The target is a DUF732 domain-containing protein from Kibdelosporangium phytohabitans, possibly just one domain of it. The site is a helical surface, and the binder is an antibody Fv, numbered sequentially along each chain. Structures and changes in binding are all predictions here, and nothing has been measured.

Target: MLGGGGIANASSQLEATISPATDVIQQDDGQLDPRIEKILNHNETVAAHVAYKAGEASACDFLKKKYGTLAKAACKKLYEAAAVLKDAPAKNQCLRGSSTSHEPYVKFQYVQCK

Starting binder: VH: QVQLVQSGAEVKKPGSSVKVSCKASGYNFTDDFFHWVRQAPGQGLEWMGWIYLELGVVQYNEKFKGRVTITADKSTSTAYMELSSLRSEDTAVYYCARQKKEEYYWGQGTTVTVSS VL: DIQMTQSPSSLSASVGDRVTITCKASQNIDNRVAWYQQKPGKAPKSLISSASTLQSGVPSRFSGSGSGTDFTLTISSLQPEDFATYFCQQYFIAPRTFGQGTKVEIK

Backbone model:
């Protein structure tokens, strides 16, 4: 379609304007909501990376503390979903957690810090 | 396969500082955590802090606030612990422990004696 | 700081006995408990993490259980090489703290 690659940053701003909703998974899948999200600041993102490298228990405790209801899945599943944290964040990267309709009901990705 | 070798025993006067080294050999350990734990004679174990070697991020036990400094040299895969303003109650064996995920590997220990 | 209280402080047992060591945390720490074995003059050796996960190379006679505040290390059939002091450790909240130790003497 259009050169979405060059507009990926603009599409993330469009995603940022999506109205927030609670965990739509409790209703049915039609309420999948990438709009429920939390983006950690860079220092918190570094801490997340460190917690991930320390192991599943550390990662799980950190993610549940920082992401709350977004991080409701079992620790093993949450750890697998957070595999992006295997790599250290670049200086301008921040960790985004966002709601999905599929187990583990959260997706993690590095995004550009504001 | 993986060995942690700590620096040799030290005898120190009260008020001075000690710097203990812990060298990991065999592999690149930038992804690992190095913990420092001490044990006074006839006593239990006391956690002092850790360093995440890749980024140099540290966490300290607040008991040692202002007296302990944990550093590392990534090029030599060596962690360091420096304890300042030594007191006789700092006499202990100081251990480094490498954490890879949830697996722990311990150095041989370094005896530090603070004469009083 | 979270206090970890072990009992007993020492025990004597025969080869083949079942040995149980307990550790009580001063607050809920989920399952964030590790167990260590230390022989005289030696560095500690990690036995168990996450209350019940056996570390690589640790014999299956060692097991751990518990959650919340009450934790147990069990040696199902004591061997001569199990003479040592055992420590629990919490790693739920910094500073990471250890129990005072349990000395196991083999008769």
């Amino acid at each position: 379609m259009l050169g979405g690659g060059g507009i990926a940053n603009a599409s993330s701003q469009l995603e940022a304007t999506i109205s927030p909703a609670t965990d739509v998974i409790q209703q049915d899948d039609g309420q999948l909501d990438p709009r429920i999200e939390k983006i950690l600041n860079h220092n918190e993102t570094v801490a997340a990376h460190v917690a991930y490298k320390a192991g599943e228990a550390s990662a799980c405790d950190f993610l549940k503390k920082k992401y709350g209801t977004l991080a409701k899945a079992a620790c093993k599943k949450l750890y697998e979903a957070a595999a992006v944290l295997k790599d250290a964040p670049a200086k301008n990267q921040c960790l985004r957690g966002s709601s999905t309709s599929h187990e583990p009901y959260v997706k993690f990705q590095y995004v550009q810090c504001k | 396969q993986v060995q942690l070798v700590q620096s040799g025993a030290e005898v120190k006067k009260p008020g001075s500082s000690v710097k203990v080294s812990c060298k990991a050999s065999g592999y690149n350990f930038t992804d690992d955590f190095f913990h420092w734990v001490r044990q006074a004679p006839g006593q239990g174990l006391e956690w002092m802090g850790w360093i995440y070697l890749e980024l140099g991020v540290v966490q300290y036990n607040e008991k040692f606030k202002g007296r302990v400094t944990i550093t590392a040299d990534k090029s030599t895969s060596t962690a360091y612990m420096e304890l300042s303003s030594l007191r006789s109650e700092d006499t202990a064996v100081y251990y480094c422990a490498r954490q890879k995920k949830e697996e722990y590997y311990w150095g041989q220990g370094t005896t530090v004696t603070v004469s009083s | 700081d979270i206090q970890m209280t072990q009992s007993p402080s020492s025990l004597s047992a025969s080869v083949g006995d079942r040995v149980t060591i307990t550790c009580k945390a001063s607050q809920n720490i989920d399952n964030r408990v590790a167990w260590y074995q230390q022989k005289p003059g030696k560095a500690p050796k990690s036995l168990i993490s996450s209350a019940s996960t056996l570390q690589s190379g640790v014999p299956s006679r060692f097991s751990g259980s518990g959650s919340g505040t009450d934790f147990t290390l069990t040696i199902s059939s004591l061997q001569p090489e199990d003479f040592a002091t055992y420590f629990c450790q919490q790693y739920f909240i910094a500073p990471r703290t250890f129990g005072q130790g349990t000395k196991v003497e083999i008769k």

At the outset, heavy Phe33 and Tyr52 cover the target's Val50 and Lys53, heavy Asp31 forms a salt bridge with Lys53, and light Arg32 forms one with the target's Asp61. Each design is built on the best so far, the reference, and compared with it.

The first design is heavy Val57Tyr + light Arg32Tyr + light Ile93Thr. Val57 and Ile93 have no steady contact, while Arg32 lies against the target's Ala57 as well as pairing with Asp61. Modelled in complex with the target, this variant is seemingly a much stronger binder, and it becomes the reference. The pose is different. Heavy Tyr57 rests on the target's Ala47 and Val50. Light Tyr32 hydrogen-bonds to the target's Glu56 and packs against Glu56, Ala57 and Cys75, and light Thr93 hydrogen-bonds to its Asp61 and Lys65. Broader packing and new hydrogen bonds plausibly outweigh the lost salt bridge, though no single change can take the credit.

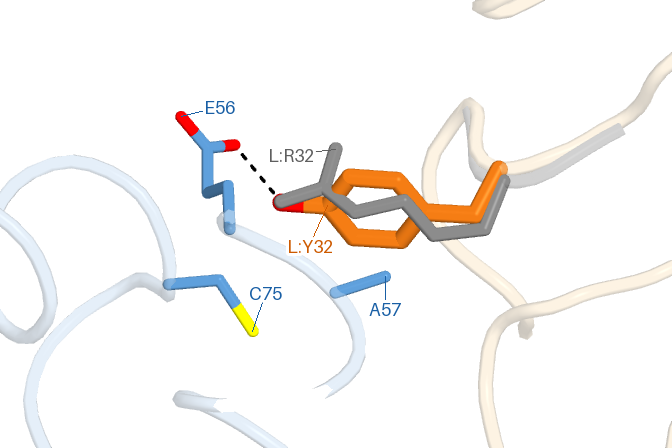
Light Arg32Tyr beside the target's Glu56, Ala57 and Cys75, with the old side chain gray, the new one orange and target residues blue. These views use one predicted model apiece and draw its polar contacts as dashes; the text goes by what most predictions agree on, which may be fewer bonds.

Next is heavy Leu55Tyr + heavy Lys101Gly + light Phe92Tyr. Leu55 grazes the target's Val46, His49 and Val50, Lys101 has no steady partner in this pose, and Phe92 brushes the target's Ala57 and Asp61. Together the changes seem to hurt predicted binding badly. No reliable pose emerges, so there are no new contacts to read. A tyrosine may be too bulky at heavy 55, or glycine may loosen the third heavy loop.

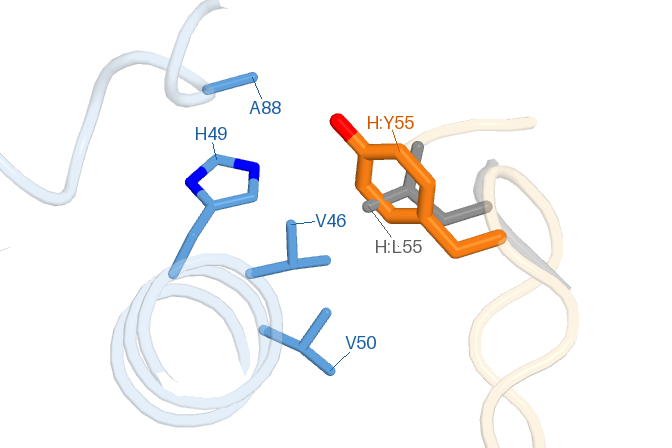
Heavy Leu55Tyr near the target's Val46, His49 and Val50.

Heavy Tyr52His + light Tyr32Phe + light Tyr91Val replaces three tyrosines. Tyr52 covers the target's Val50 and Lys53, Tyr32 bonds to its Glu56, and Tyr91 sits on its Ala57. With these changes, predicted affinity falls steeply, and the model cannot place the antibody with any certainty. Phenylalanine lacks the hydroxyl for Glu56, and histidine and valine offer less surface, so any of them could contribute.

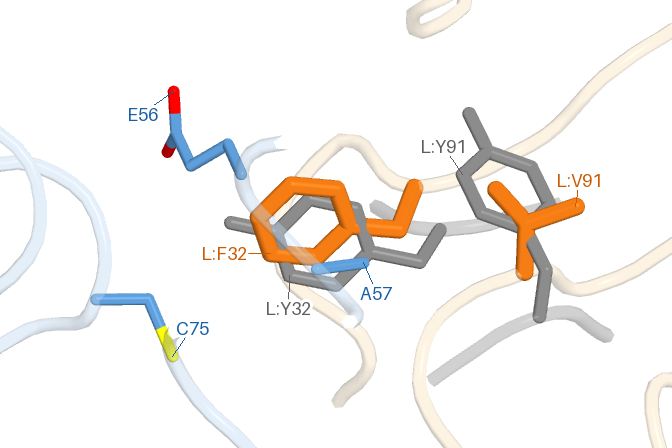
Light Tyr32Phe and Tyr91Val with the target's Glu56, Ala57 and Cys75.

In heavy Phe33Tyr + heavy Tyr52Trp + light Ala94Gln, every side chain grows. Phe33 lies on the target's Val50, Lys53 and Ala54, Tyr52 shares Val50 and Lys53, and Ala94 just reaches the target's Asp61. Computed affinity afterwards is greatly reduced, with no settled pose. Both rings already fit against the helix, and I suspect there is little room to enlarge them.

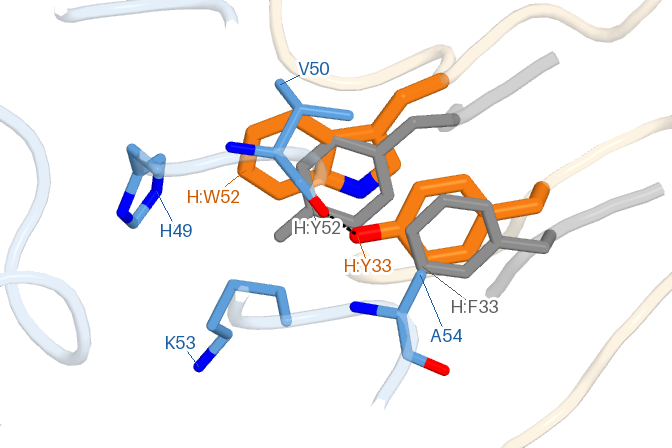
Heavy Phe33Tyr and Tyr52Trp over the target's His49, Val50, Lys53 and Ala54.

Then comes heavy Leu55Tyr + light Tyr91Phe + light Arg96Leu. Leu55 skims the target's Val46, His49 and Val50, Tyr91 packs against its Ala57, and Arg96 lightly touches its Ser58. Where these changes are made, predicted affinity drops a long way, and the complex is left undefined. Tyrosine at heavy 55 is again a suspect, but the light chain also gives up polar groups.

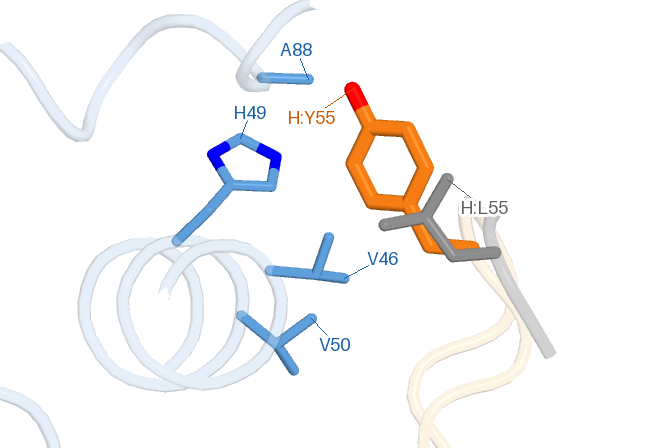
Heavy Leu55Tyr shown with the target's Val46, His49, Val50 and Ala88.

Heavy Leu55Tyr + heavy Lys101Gly revisits the marginally contacting leucine and the unpartnered lysine, leaving the light chain alone. The modelled variant is seemingly a far weaker binder, again without a dependable pose. The earlier loss therefore did not need light Phe92Tyr. Leu55Tyr is common to three poor designs, but it never appears alone, so the case against it is circumstantial.

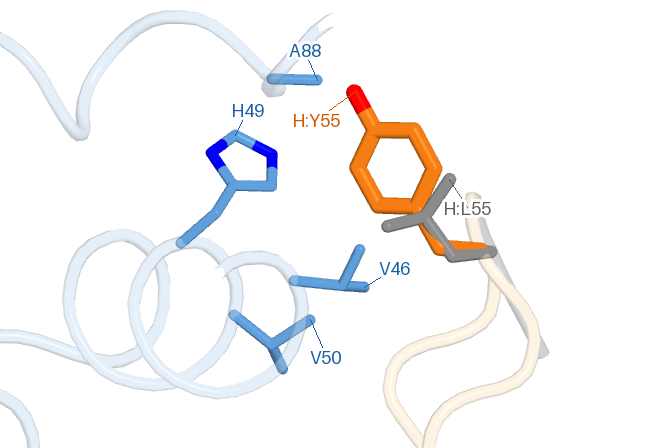
Heavy Leu55Tyr next to the target's Val46, His49 and Val50.

Heavy Asp31Pro + heavy Phe33Leu + heavy Tyr57Ile alters the salt bridge to the target's Lys53 and the rings covering its Ala47, Val50 and Ala54. This appears to hurt computed binding severely, and no convincing arrangement is found. Proline cannot pair with lysine, and the aliphatic replacements probably cover the helix less well than flat rings do.

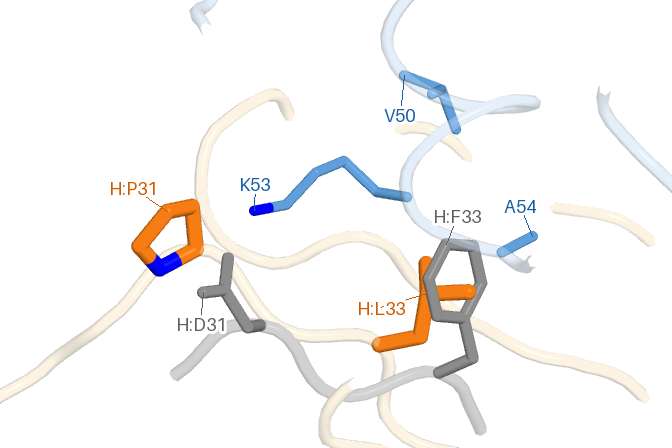
Heavy Phe33Leu and Asp31Pro facing the target's Val50, Lys53 and Ala54.

Heavy Phe29Leu + heavy Gly56Asn involves two residues with no steady target contact. With this pair, predicted affinity rises, and the design becomes the reference. Neither new residue makes a steady contact either, but heavy Tyr57 now also packs against the target's Val46. The changes may adjust how the loops sit, although the contacts do not show which is responsible.

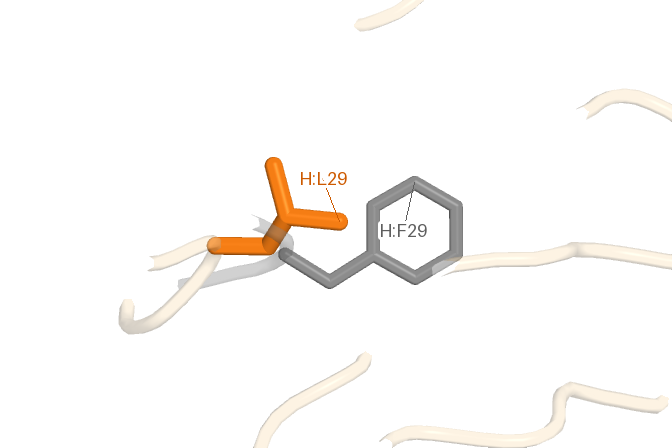
Heavy Phe29Leu, with no target residue close enough to draw.

In heavy Asp31Val + heavy Tyr57Lys, the old aspartate pairs with the target's Lys53, and the old tyrosine covers its Val46, Ala47 and Val50. Predicted affinity after the changes is sharply reduced, and the binder finds no well-defined position. Removing a salt bridge and bringing a charge to a nonpolar patch are both likely costs.

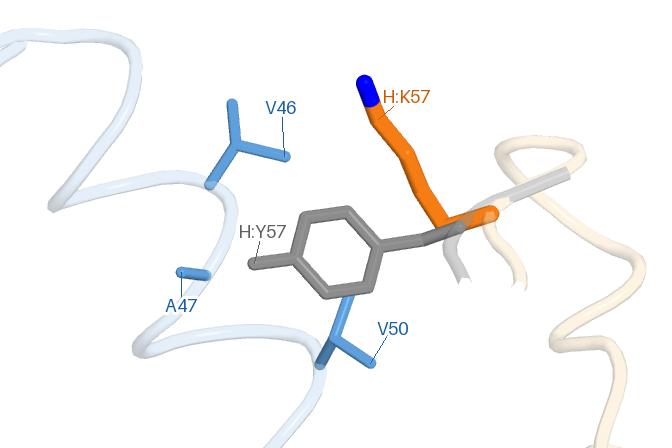
Heavy Tyr57Lys by the target's Val46, Ala47 and Val50.

Heavy Asp31Gln + heavy Leu55Pro replaces that same partner of Lys53, along with the leucine at the edge of the target's Val46, His49 and Val50. Here the modelled affinity slips a long way, and no pose can be trusted. Glutamine is polar but has no charge to offer the lysine, and proline may distort the second heavy loop.

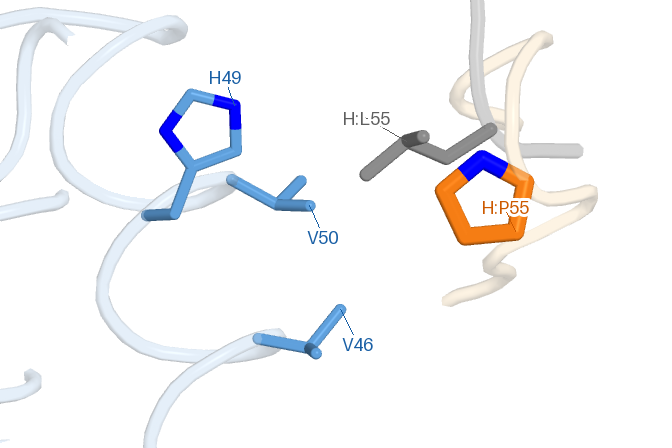
Heavy Leu55Pro alongside the target's Val46, His49 and Val50.

Heavy Asp31Glu + light Ala94Leu again changes the residue paired with the target's Lys53, plus an alanine in faint contact with its Asp61. In the modelled complex this variant is seemingly a stronger binder, and it takes over as the reference. Glu31 keeps both the packing and the salt bridge, while Leu94 still only grazes Asp61. The pose shifts, and light Arg96 gains a hydrogen bond to the target's Ser58. That bond may explain the gain, though either change could cause the shift. Of the replacements tried at heavy 31, only this one keeps the negative charge.

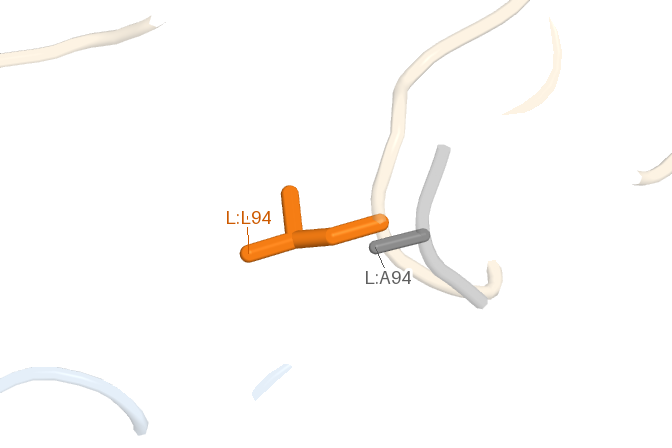
Light Ala94Leu, with no target residue near enough to be shown.

Heavy Phe33Glu + heavy Trp50Thr exchanges two aromatic residues, Phe33 on the target's Val50, Lys53 and Ala54, and Trp50 on Ala54. The pair seems to damage predicted binding heavily, leaving the placement unresolved. Glutamate might look like a partner for Lys53, but this position also faces nonpolar side chains, and threonine is unlikely to fill a tryptophan's space.

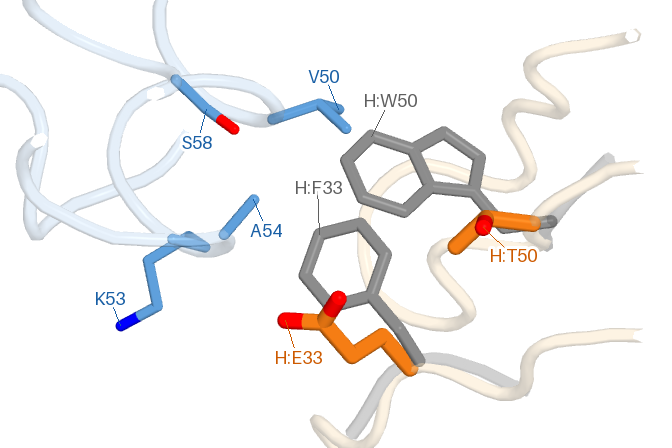
Heavy Phe33Glu and Trp50Thr with the target's Val50, Lys53, Ala54 and Ser58.

Heavy Leu55Glu + light Arg96Ser replaces the leucine skimming the target's Val46, His49 and Val50 and the arginine bonded to its Ser58. With these changes, computed affinity falls a great deal. Glu55 does pack against those three residues, but heavy Tyr57 loses Val46, and Ser96 gives up the Ser58 bond, merely brushing the target's Leu2 and Gly3. Closer contact need not help, presumably because a carboxylate pays to shed water beside valines. The lost bond may matter as much.

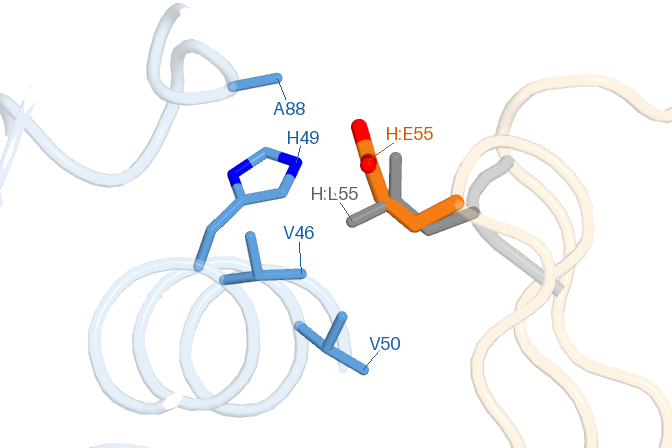
Heavy Leu55Glu among the target's Val46, His49, Val50 and Ala88.

In heavy Phe33Glu + light Tyr32Phe + light Tyr91Arg, Phe33 starts on the target's Val50, Lys53 and Ala54, Tyr32 is bonded to its Glu56, and both tyrosines touch its Ala57. Expected affinity afterwards is much reduced, and the prediction settles on no pose. Charges replace rings at largely nonpolar contacts while the hydroxyl for Glu56 disappears, and any of these could be costly.

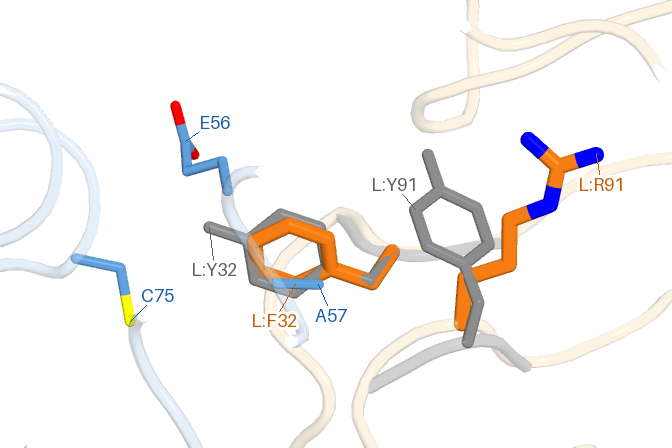
Light Tyr32Phe and Tyr91Arg near the target's Glu56, Ala57 and Cys75.

Heavy Tyr57Phe + light Tyr32Arg + light Thr93Ile trims the tyrosine lying on the target's Val46, Ala47 and Val50, and returns the light residues bonded to its Glu56, Asp61 and Lys65 to their starting identities. Where this is done, predicted affinity drops steeply, with no credible pose. Since heavy 57 keeps a ring, the result suggests that the light pair matters, though a role for the heavy tyrosine's hydroxyl is not excluded.

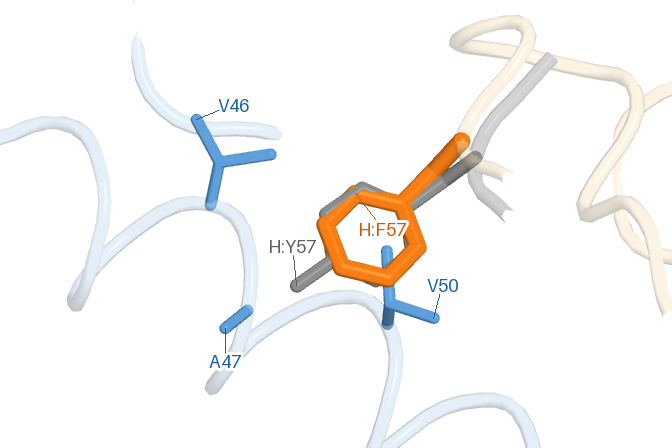
Heavy Tyr57Phe against the target's Val46, Ala47 and Val50.

Heavy Tyr57Leu + light Arg96Thr changes that same tyrosine on the nonpolar patch and the arginine bonded to the target's Ser58. As modelled, the variant is seemingly a far weaker binder, and its position stays uncertain. Leucine probably covers less of the patch, and threonine may be too short to reach Ser58.

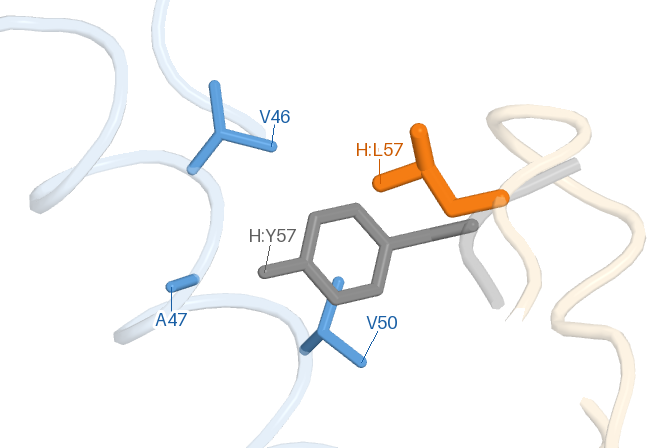
Heavy Tyr57Leu beside the target's Val46, Ala47 and Val50.

The best design overall is the reference reached with heavy Asp31Glu + light Ala94Leu. It also carries heavy Phe29Leu, Gly56Asn and Val57Tyr and light Arg32Tyr and Ile93Thr. It is predicted to bind far better than the start, with a well-defined interface.

Final binder: VH: QVQLVQSGAEVKKPGSSVKVSCKASGYNLTEDFFHWVRQAPGQGLEWMGWIYLELNYVQYNEKFKGRVTITADKSTSTAYMELSSLRSEDTAVYYCARQKKEEYYWGQGTTVTVSS VL: DIQMTQSPSSLSASVGDRVTITCKASQNIDNYVAWYQQKPGKAPKSLISSASTLQSGVPSRFSGSGSGTDFTLTISSLQPEDFATYFCQQYFTLPRTFGQGTKVEIK

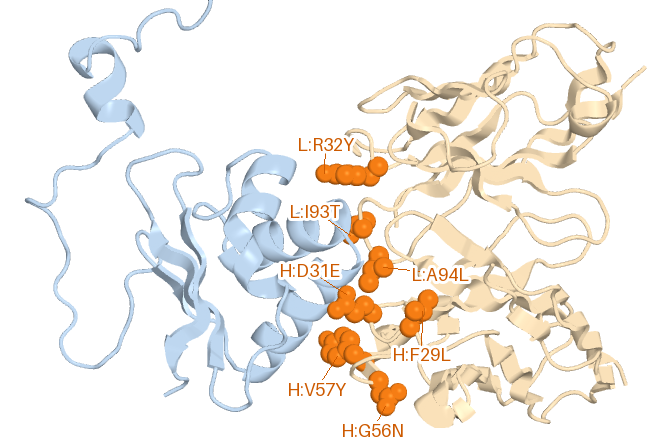
The whole final complex, with the target pale blue, the binder pale orange and the side chains that differ from the start as orange spheres.

Bearing in mind that every change came in combination, the predictions favor aromatic cover for the target's nonpolar helical face. Heavy Tyr57 takes Val46, Ala47 and Val50, heavy Phe33 and Tyr52 take Val50 and Lys53, heavy Trp50 takes Ala54, and light Tyr32 and Tyr91 take Ala57. Around these rings they favor matched polar partners: an acid at heavy 31 for Lys53, heavy Gln99 for the Ala54 backbone, a tyrosine hydroxyl at light 32 for Glu56, threonine at light 93 for Asp61 and Lys65, and arginine at light 96 for Ser58. They argue against resizing the established rings, putting charges on the nonpolar face, removing those polar partners, or swapping heavy Leu55 for tyrosine, proline or glutamate, slight as its contact looks.